The target was the FAD-binding PCMH-type domain of human aldehyde oxidase, an enzyme involved in drug metabolism. The site on it combined a patch of helices with a neighboring loop, and the binder was a 69-residue miniprotein.

Target sequence: FGSERMMWFSPVTLKELLEFKFKYPQAPVIMGNTSVGPEVKFKGVFHPVIISPDRIEELSVVNHAYNGLTLGAGLSLAQVKDILADVVQKLPEEKTQMYHALLKHLGTLAGSQIRNMASLGGHIISRHPDSDLNPILAVGNCTLNLLSKEGKRQIPLNEQFLSKCPNADLKPQEILVSVNIPYSRK

Starting binder sequence: PDAFTRMLLKMNLRELADFLFRNMATLSHSEIHKIQYQMAKRAFEAGDFDPLIAALAEFRRRYRALQNQ

The two are predicted to dock like this:
């Protein structure tokens, strides 16, 4: 009789993504290469709306700034590993302590196809207590680039963010677009 | 800082990891994050992340096993 409808949106522009997130602020944004069915398989919770962006360039950004890297939230952890491996070859060791720590951790994941399908943004937002990456990012002075239909915001990736403190978290209508990972200071 | 944080500030990386492992079944997610953050700070200050990476990998293994019971 009554069946719950599930709606799956695949926005192809950042503008569309933000419009859907504004309309459905409780809808999860799923990034990465997943074949999981939409309903009860997503943490055992039914989601009437799911947003799965498709090839949005801003989510795949790789910027080499003078003070660090900016990495799109849609990058896979495998892609992040490869980017960090390239960067540490080109920079002085005193600037890359954080990158070497991240790279060493990601190197332990390189043989796992399940982990190669995870996105940087999805991993950060999940805030699982068993995350190896988030504690390393938190001491690296990393910042999160957030976006909504209402504008841009930047928050620190810190202990308060990881603990989901209300004044240190995303607002429901916001998405994580990218992460800034500065050079280490020695 | 609160009493929990003051306690953590007195511990080195090995002591923090031991505390985390001994209490992992009863710690809240927020408490786990606080402990792991302090562990990462010790590694950064020492310029050596190897002990941290080993401890976090072992925590992940044990924590996932606990959740599968």
């Amino acid at each position: 009789f009554g069946s719950e409808r599930m709606m799956w949106f695949s926005p192809v522009t950042l503008k569309e993504l933000l419009e859907f997130k504004f309309k459905y602020p409780q809808a999860p944004v799923i990034m990465g290469n997943t074949s999981v069915g939409p309903e009860v398989k997503f943490k055992g919770v039914f989601h009437p709306v799911i947003i799965s962006p498709d090839r949005i360039e801003e989510l795949s950004v790789v910027n080499h700034a003078y003070n660090g890297l900016t990495l799109g939230a849609g990058l896979s952890l495998a892609q992040v590993k490869d980017i960090l491996a390239d960067v540490v070859q080109k920079l002085p060791e005193e600037k890359t302590q954080m990158y070497h720590a991240l790279l060493k951790h990601l190197g332990t994941l390189a043989g796992s196809q399940i982990r190669n399908m995870a996105s940087l943004g999805g991993h950060i937002i999940s805030r699982h207590p068993d995350s190896d990456l988030n504690p390393i990012l938190a001491v690296g002075n990393c910042t999160l680039n957030l976006l909504s239909k209402e504008g841009k915001r930047q928050i620190p990736l810190n202990e308060q963010f990881l603990s989901k403190c209300p004044n240190a978290d995303l607002k429901p209508q916001e998405i994580l677009v990218s992460v800034n990972i500065p050079y280490s200071r020695k | 800082p609160d009493a929990f944080t003051r306690m953590l500030l007195k511990m080195n990386l090995r002591e923090l990891a031991d505390f985390l492992f001994r209490n992992m079944a009863t710690l809240s997610h927020s408490e786990i994050h606080k402990i792991q953050y302090q562990m990462a700070k010790r590694a950064f200050e020492a310029g050596d992340f190897d002990p941290l990476i080993a401890a976090l990998a072992e925590f992940r293994r044990r924590y996932r096993a606990l959740q599968n019971q």

The binder's third and fourth helices faced the target's loop from Arg127 to Asp132, a nonpolar stretch from Pro135 to Val139, and a helix bearing Lys104 and His105. All the complexes described here were models, and every binding outcome was predicted from them rather than measured.

Each round began from the best design so far, and its swaps were dropped unless noted as kept. Below, residues numbered up to 69 belong to the binder, and higher numbers to the target.

## Round 1: Positions 29 and 56

The first round changed histidine 29 to aspartate and leucine 56 to phenylalanine. His29 had rested against the target's Pro129, and Leu56 against Asp132 and Pro135. This form of the binder was predicted to grip the target more tightly, and both swaps were kept.

Asp29 stayed on Pro129, while Phe56 held leucine's contacts and added His105. The broad ring may have filled that space better, though neither swap was tried alone.

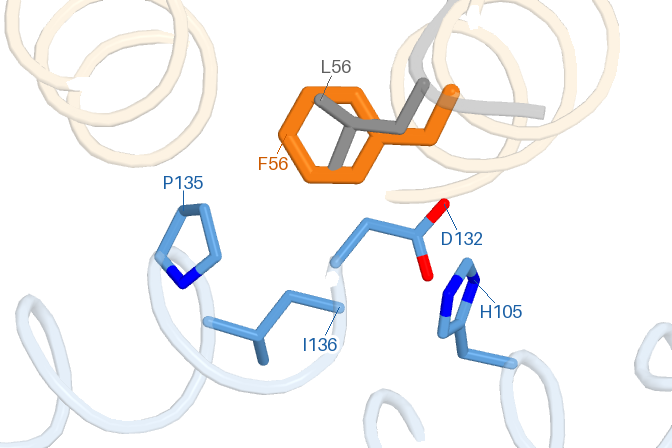
Leucine 56 to phenylalanine, with the old side chain in gray, the new one in orange, and the target's His105, Asp132, Pro135 and Ile136 in blue. In every panel, a dashed line is a polar contact in that particular model; a bond that most other predictions lack is treated as absent in the text.

## Round 2: Position 60

Next came arginine 60 to histidine. Arg60 had hydrogen-bonded to Thr108, touched Leu109 and formed a salt bridge with Asp132. The swap yielded a binder expected to hold less firmly than the best design so far.

His60 met only Asp130. Shorter and mostly uncharged, histidine probably could not replace arginine's reach or its attraction to an acidic partner.

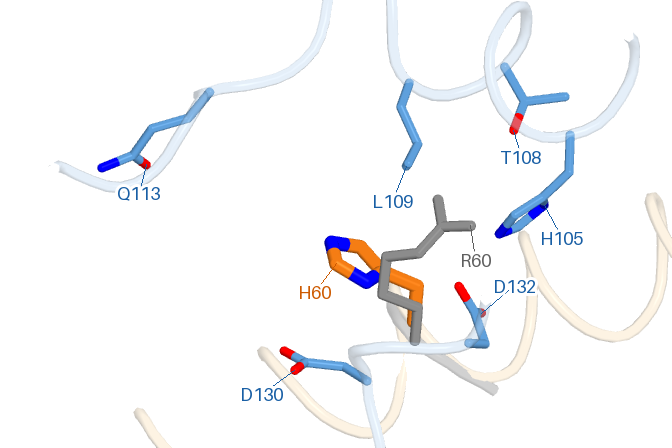
Arginine 60 to histidine, near the target's Thr108, Leu109, Asp130 and Asp132.

## Round 3: Position 36

This round changed glutamine 36 to leucine. Gln36 had hydrogen-bonded to the backbone of Pro129 and leaned on Pro135. Set against the best design so far, the variant's predicted binding was slightly inferior.

Leu36 kept the Pro135 contact, but its hydrocarbon side chain could not make the hydrogen bond, perhaps a small cost in this setting.

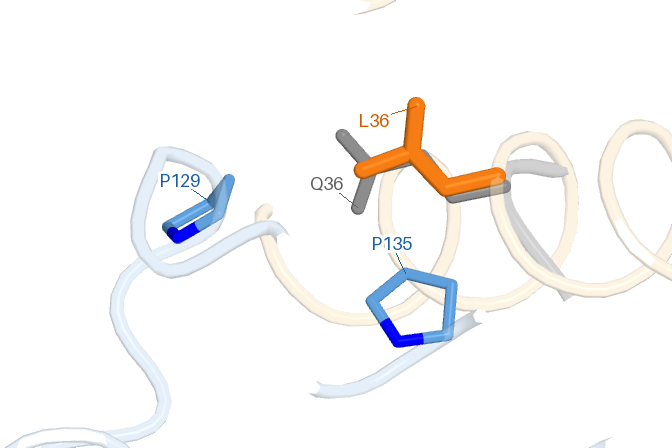
Glutamine 36 to leucine, beside the target's Pro129 and Pro135.

## Round 4: Position 33

The swap here was histidine 33 to glutamine. His33 had hydrogen-bonded to the backbone of Arg127 and touched Leu162. Taken on its own, the change appeared to favor binding in the model, and it was kept.

Gln33 preserved the hydrogen bond and settled against His128 and Pro129. A flexible amide may have followed the loop more comfortably than histidine did.

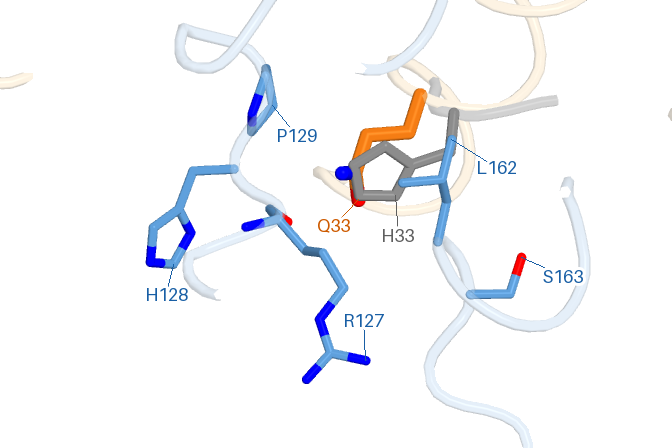
Histidine 33 to glutamine, with the target's Arg127, His128, Pro129 and Leu162.

## Round 5: Position 32

Changing isoleucine 32 to tryptophan enlarged a side chain that sat on Pro129. The tryptophan form was computed to grip less tightly.

Trp32 still met Pro129, but Gln33's hydrogen bond moved from Arg127 to Leu162, and Gln36 lost its bond to Pro129. The bulky ring may have disturbed its neighbors' fit along the loop.

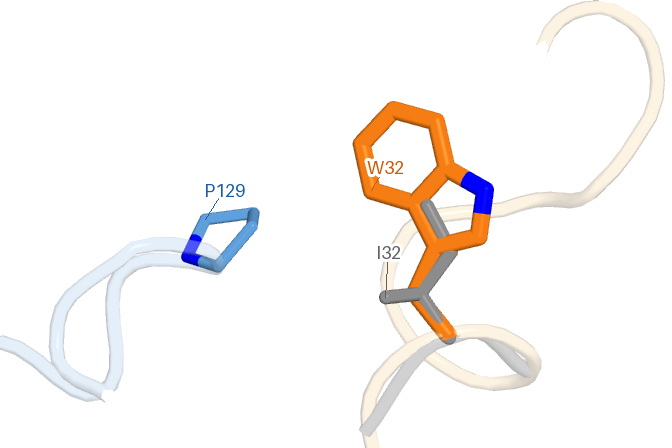
Isoleucine 32 to tryptophan, next to the target's Pro129.

## Round 6: Positions 36 and 41

This round paired glutamine 36 to leucine with lysine 41 to valine. Gln36 had touched Pro129 and Pro135, hydrogen-bonding to the former, while Lys41 lay against Val139. The pair yielded a binder predicted to hold about as firmly as the best design so far.

Leu36 retained only Pro129, and Val41 scarcely reached Val139. New contacts elsewhere, including a hydrogen bond from Tyr63 to His128, may have offset the losses.

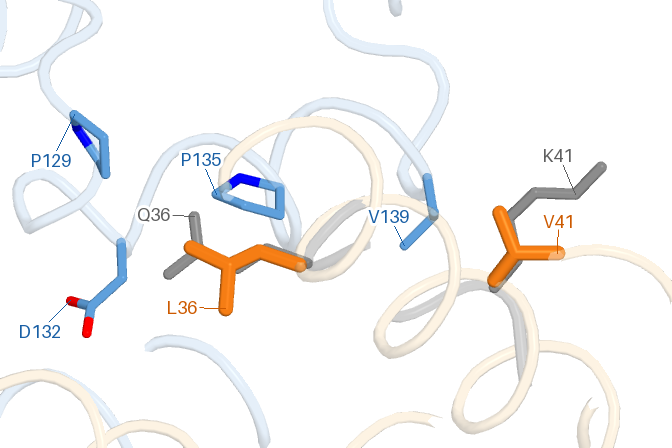
Glutamine 36 to leucine and lysine 41 to valine, with the target's Pro129, Pro135 and Val139.

## Round 7: Position 36

Glutamine 36 to leucine was then tried alone on the design carrying Gln33, replacing the same hydrogen bond donor beside the two prolines. Its modelled binding was essentially indistinguishable from that of the best design so far.

Leu36 touched both Pro129 and Pro135. With round 3, this suggested that nonpolar contact could largely stand in for the hydrogen bond.

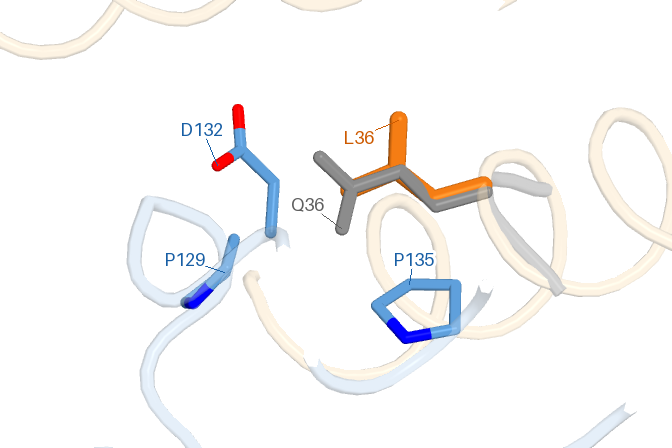
Glutamine 36 to leucine, among the target's Pro129, Asp132 and Pro135.

## Round 8: Positions 32 and 56

The swaps were isoleucine 32 to methionine and phenylalanine 56 to tyrosine. Ile32 had contacted Pro129, and Phe56 had contacted His105, Asp132 and Pro135. Taken together, they appeared to disfavor binding in the model.

Those contacts all survived, and Tyr56 added Ile136, but Arg60 lost a hydrogen bond to Thr108. Either methionine's flexibility or the burial of tyrosine's hydroxyl could have been responsible.

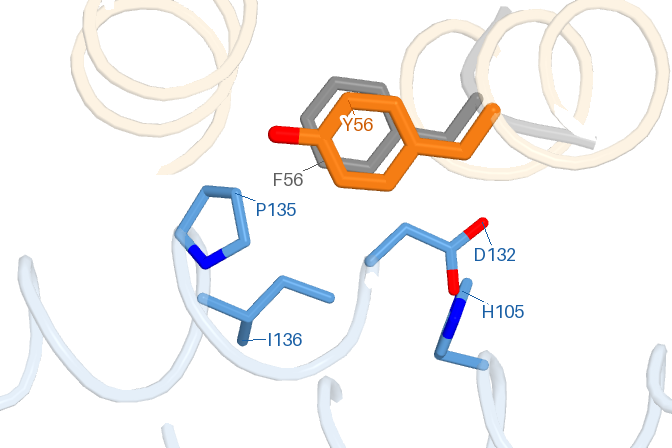
Phenylalanine 56 to tyrosine, with the target's His105, Asp132, Pro135 and Ile136.

## Round 9: Position 44

Next was phenylalanine 44 to isoleucine. Phe44 had touched Met98 and Val139 and made a backbone hydrogen bond to Lys186. The isoleucine form was predicted to grip about as tightly.

Ile44 kept only Val139, which suggested that the aromatic ring was dispensable here.

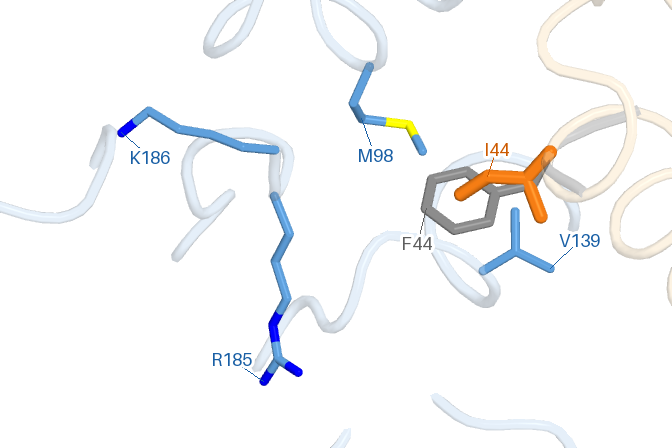
Phenylalanine 44 to isoleucine, near the target's Met98, Val139 and Lys186.

## Round 10: Position 57

Swapping alanine 57 to leucine lengthened a residue that had only grazed Thr108. The resulting binder was expected to hold about as firmly as the best design so far.

Leu57 also just brushed Thr108, so its extra carbons apparently found little to do.

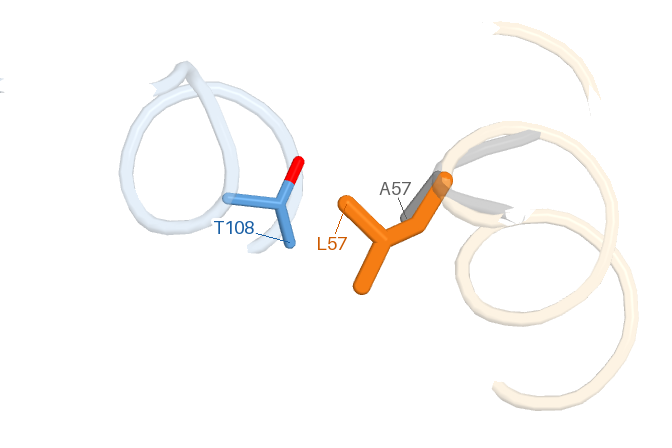
Alanine 57 to leucine, beside the target's Thr108.

## Round 11: Positions 40 and 59

This round combined alanine 40 to leucine with phenylalanine 59 to valine. Ala40 had nestled against Pro135 and Val139, and Phe59 against Pro129. Compared with the best design so far, predicted binding was far inferior.

The binder sat differently on the target, with Leu40 on Met98 and Val139 and Val59 making no lasting contact. Crowding at 40, the missing ring at 59, or both may have dislodged it.

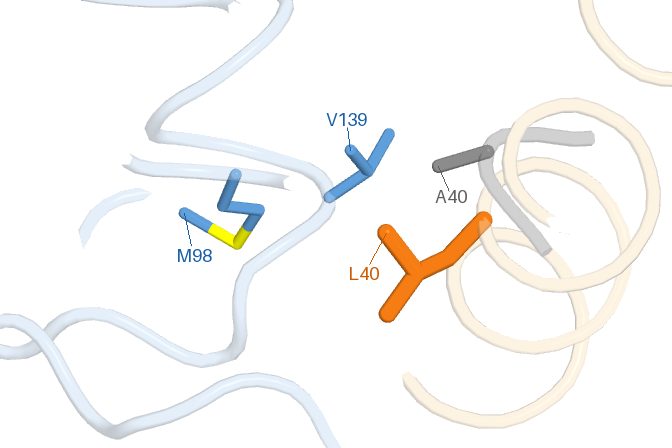
Alanine 40 to leucine near the target's Met98 and Val139, with the old binder laid onto the new pose.

## Round 12: Position 53

The change was isoleucine 53 to tyrosine, where Ile53 had lain against Lys104 and His105. By itself, it appeared to weaken computed binding.

Tyr53 kept both contacts and hydrogen-bonded to the backbone of Ala101, yet Phe44 and Phe49 lost touch with Val139. The larger side chain may have propped the surfaces apart.

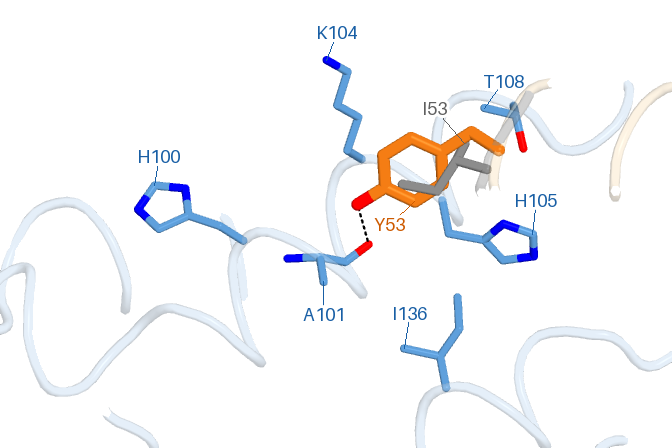
Isoleucine 53 to tyrosine, with the target's Ala101, Lys104 and His105.

## Round 13: Positions 33 and 57

Glutamine 33 to tyrosine came with alanine 57 to lysine. Gln33 had engaged Arg127, His128 and Pro129, while Ala57 skimmed Thr108. This form was predicted to grip about as tightly as the best design so far.

Tyr33 spread across the loop, hydrogen-bonding to His128, Ser131 and Asn134, and Lys57 reached Thr108. Losses elsewhere, including Arg60's bond to Thr108, may have cancelled those gains.

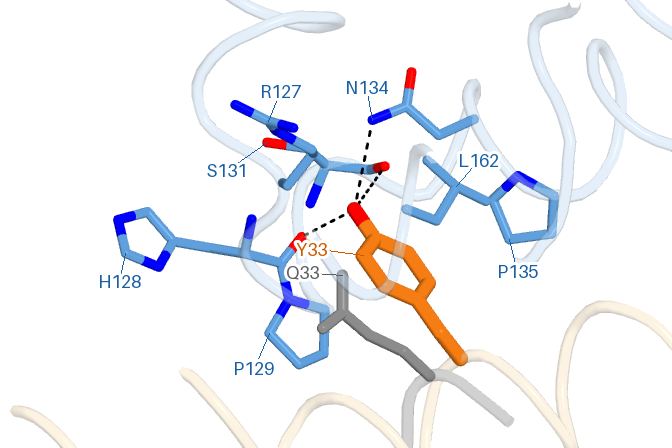
Glutamine 33 to tyrosine, among the target's Arg127, His128, Pro129, Ser131 and Asn134.

## Round 14: Positions 53 and 63

Here the swaps were isoleucine 53 to serine and tyrosine 63 to isoleucine. Ile53 had touched Lys104 and His105, and Tyr63 had covered Pro129 and Asp130. They yielded a binder computed to hold far less firmly.

Ser53 retained only His105, Ile63 had no stable partner, and Asp29, Ile32 and Gln33 all left Pro129. Shrinking both side chains probably removed support on two sides of the site.

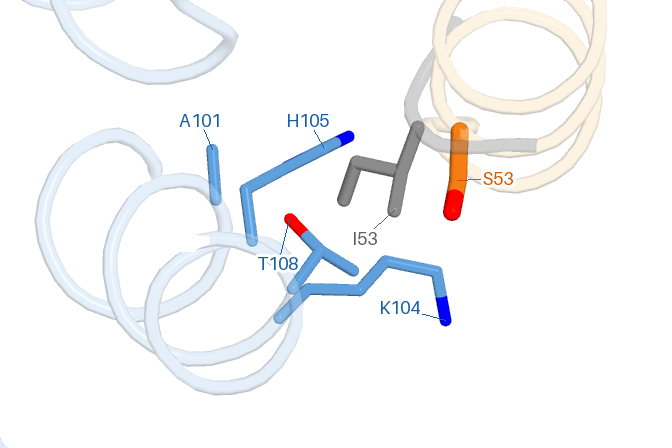
Isoleucine 53 to serine, near the target's Ala101, Lys104, His105 and Thr108.

## Round 15: Positions 57 and 63

Tyrosine 63 to isoleucine returned, now with alanine 57 to glutamate. Tyr63 had rested on Pro129 and Asp130, with Ala57 just within reach of Thr108. Against the best design so far, predicted binding was slightly inferior.

Glu57 touched Thr108, Ile63 again lacked a partner, and Arg64 lost its salt bridge to Asp130. The milder decline hinted that Ser53 had contributed much of the previous one, although neither round isolated a swap.

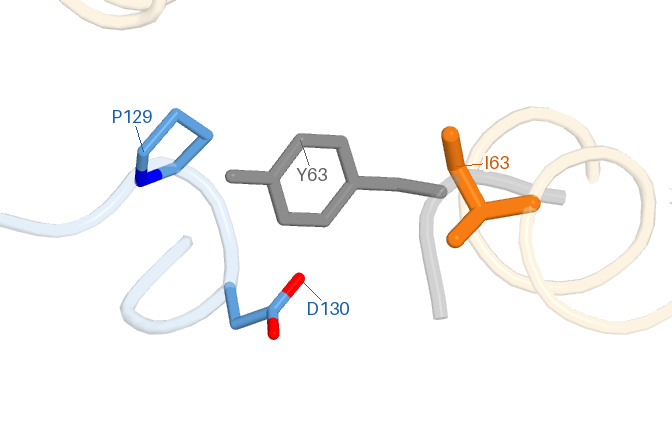
Tyrosine 63 to isoleucine, beside the target's Pro129 and Asp130.

## Round 16: Position 48

Aspartate 48 to histidine altered a binder loop residue with no consistent hold on the target. On its own, the swap appeared neutral for modelled binding.

His48 only grazed Gln97, probably too marginal a contact to matter.

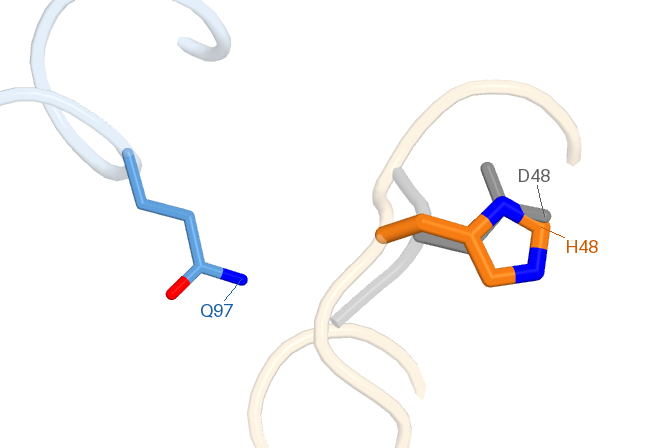
Aspartate 48 to histidine, near the target's Gln97.

## Round 17: Position 53

This round changed isoleucine 53 to tryptophan, again at the contact with Lys104 and His105. The tryptophan form was predicted to grip far less tightly.

Trp53 added Ala101 and Ile136, but Ala40 came away from Pro135 and Val139. As with tyrosine, a large ring seemed to gain local contacts at the expense of the wider fit.

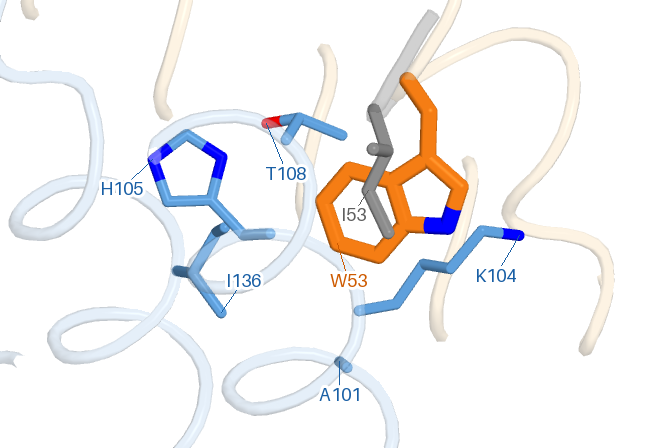
Isoleucine 53 to tryptophan, with the target's Ala101, Lys104, His105 and Ile136.

## Round 18: Positions 36 and 44

Glutamine 36 to leucine was paired with phenylalanine 44 to lysine. Gln36 had engaged Pro129 and Pro135, and Phe44 had met Met98, Val139 and Lys186. The pair yielded a binder expected to hold slightly more firmly, and both swaps were kept.

Leu36 touched both prolines, while Lys44 lay along Val139 and hydrogen-bonded to its backbone. Since Leu36 alone had been neutral in round 7, the lysine's new bond was a plausible source of the gain, at least alongside Leu36.

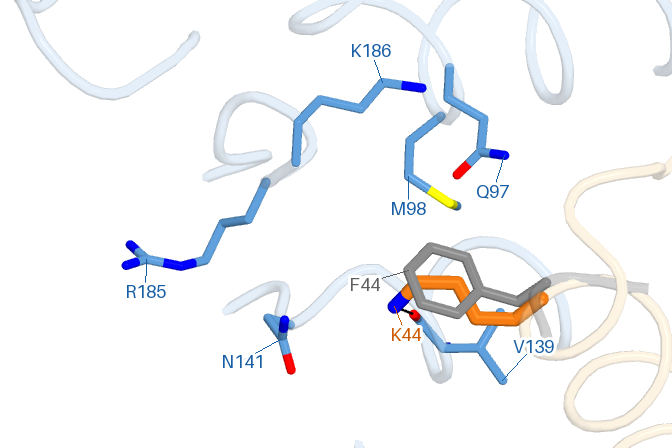
Phenylalanine 44 to lysine, near the target's Met98, Val139, Asn141 and Lys186.

## What the target wants

The best design overall came from round 18 and carried Asp29, Gln33, Leu36, Lys44 and Phe56. It was predicted to bind far better than the start, with a confidently modelled interface.

Final binder sequence: PDAFTRMLLKMNLRELADFLFRNMATLSDSEIQKILYQMAKRAKEAGDFDPLIAAFAEFRRRYRALQNQ

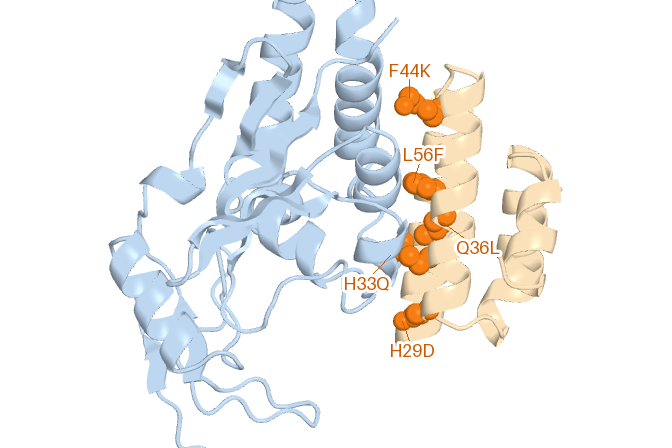
The final complex, with the target in pale blue, the binder in pale orange, and side chains that differ from the start as orange spheres.

The predictions favored a binder that surrounded the target's Pro129 with Ile32, Phe59 and Tyr63, while Gln33 hydrogen-bonded to the nearby backbone. Across the target's helices, they favored closely sized nonpolar residues: a small alanine at 40, a medium isoleucine at 53 and phenylalanine at 56. The evidence for positions 40, 56, 59 and 63 came only from paired swaps.

Charged residues completed the modelled interface. Arg60 and Arg64 paired with the target's Asp132 and Asp130, Asp50 paired with Lys104, and Lys44 reached the backbone of Val139. Position 36 accepted glutamine or leucine, and single swaps at 48 and 57 made little difference.

The predictions argued against large rings at 32 or 53, histidine in place of Arg60, and combinations that enlarged Ala40 or removed the rings at 59 and 63. Extra contacts at one residue were a poor guide when the rest of the binder lost its fit.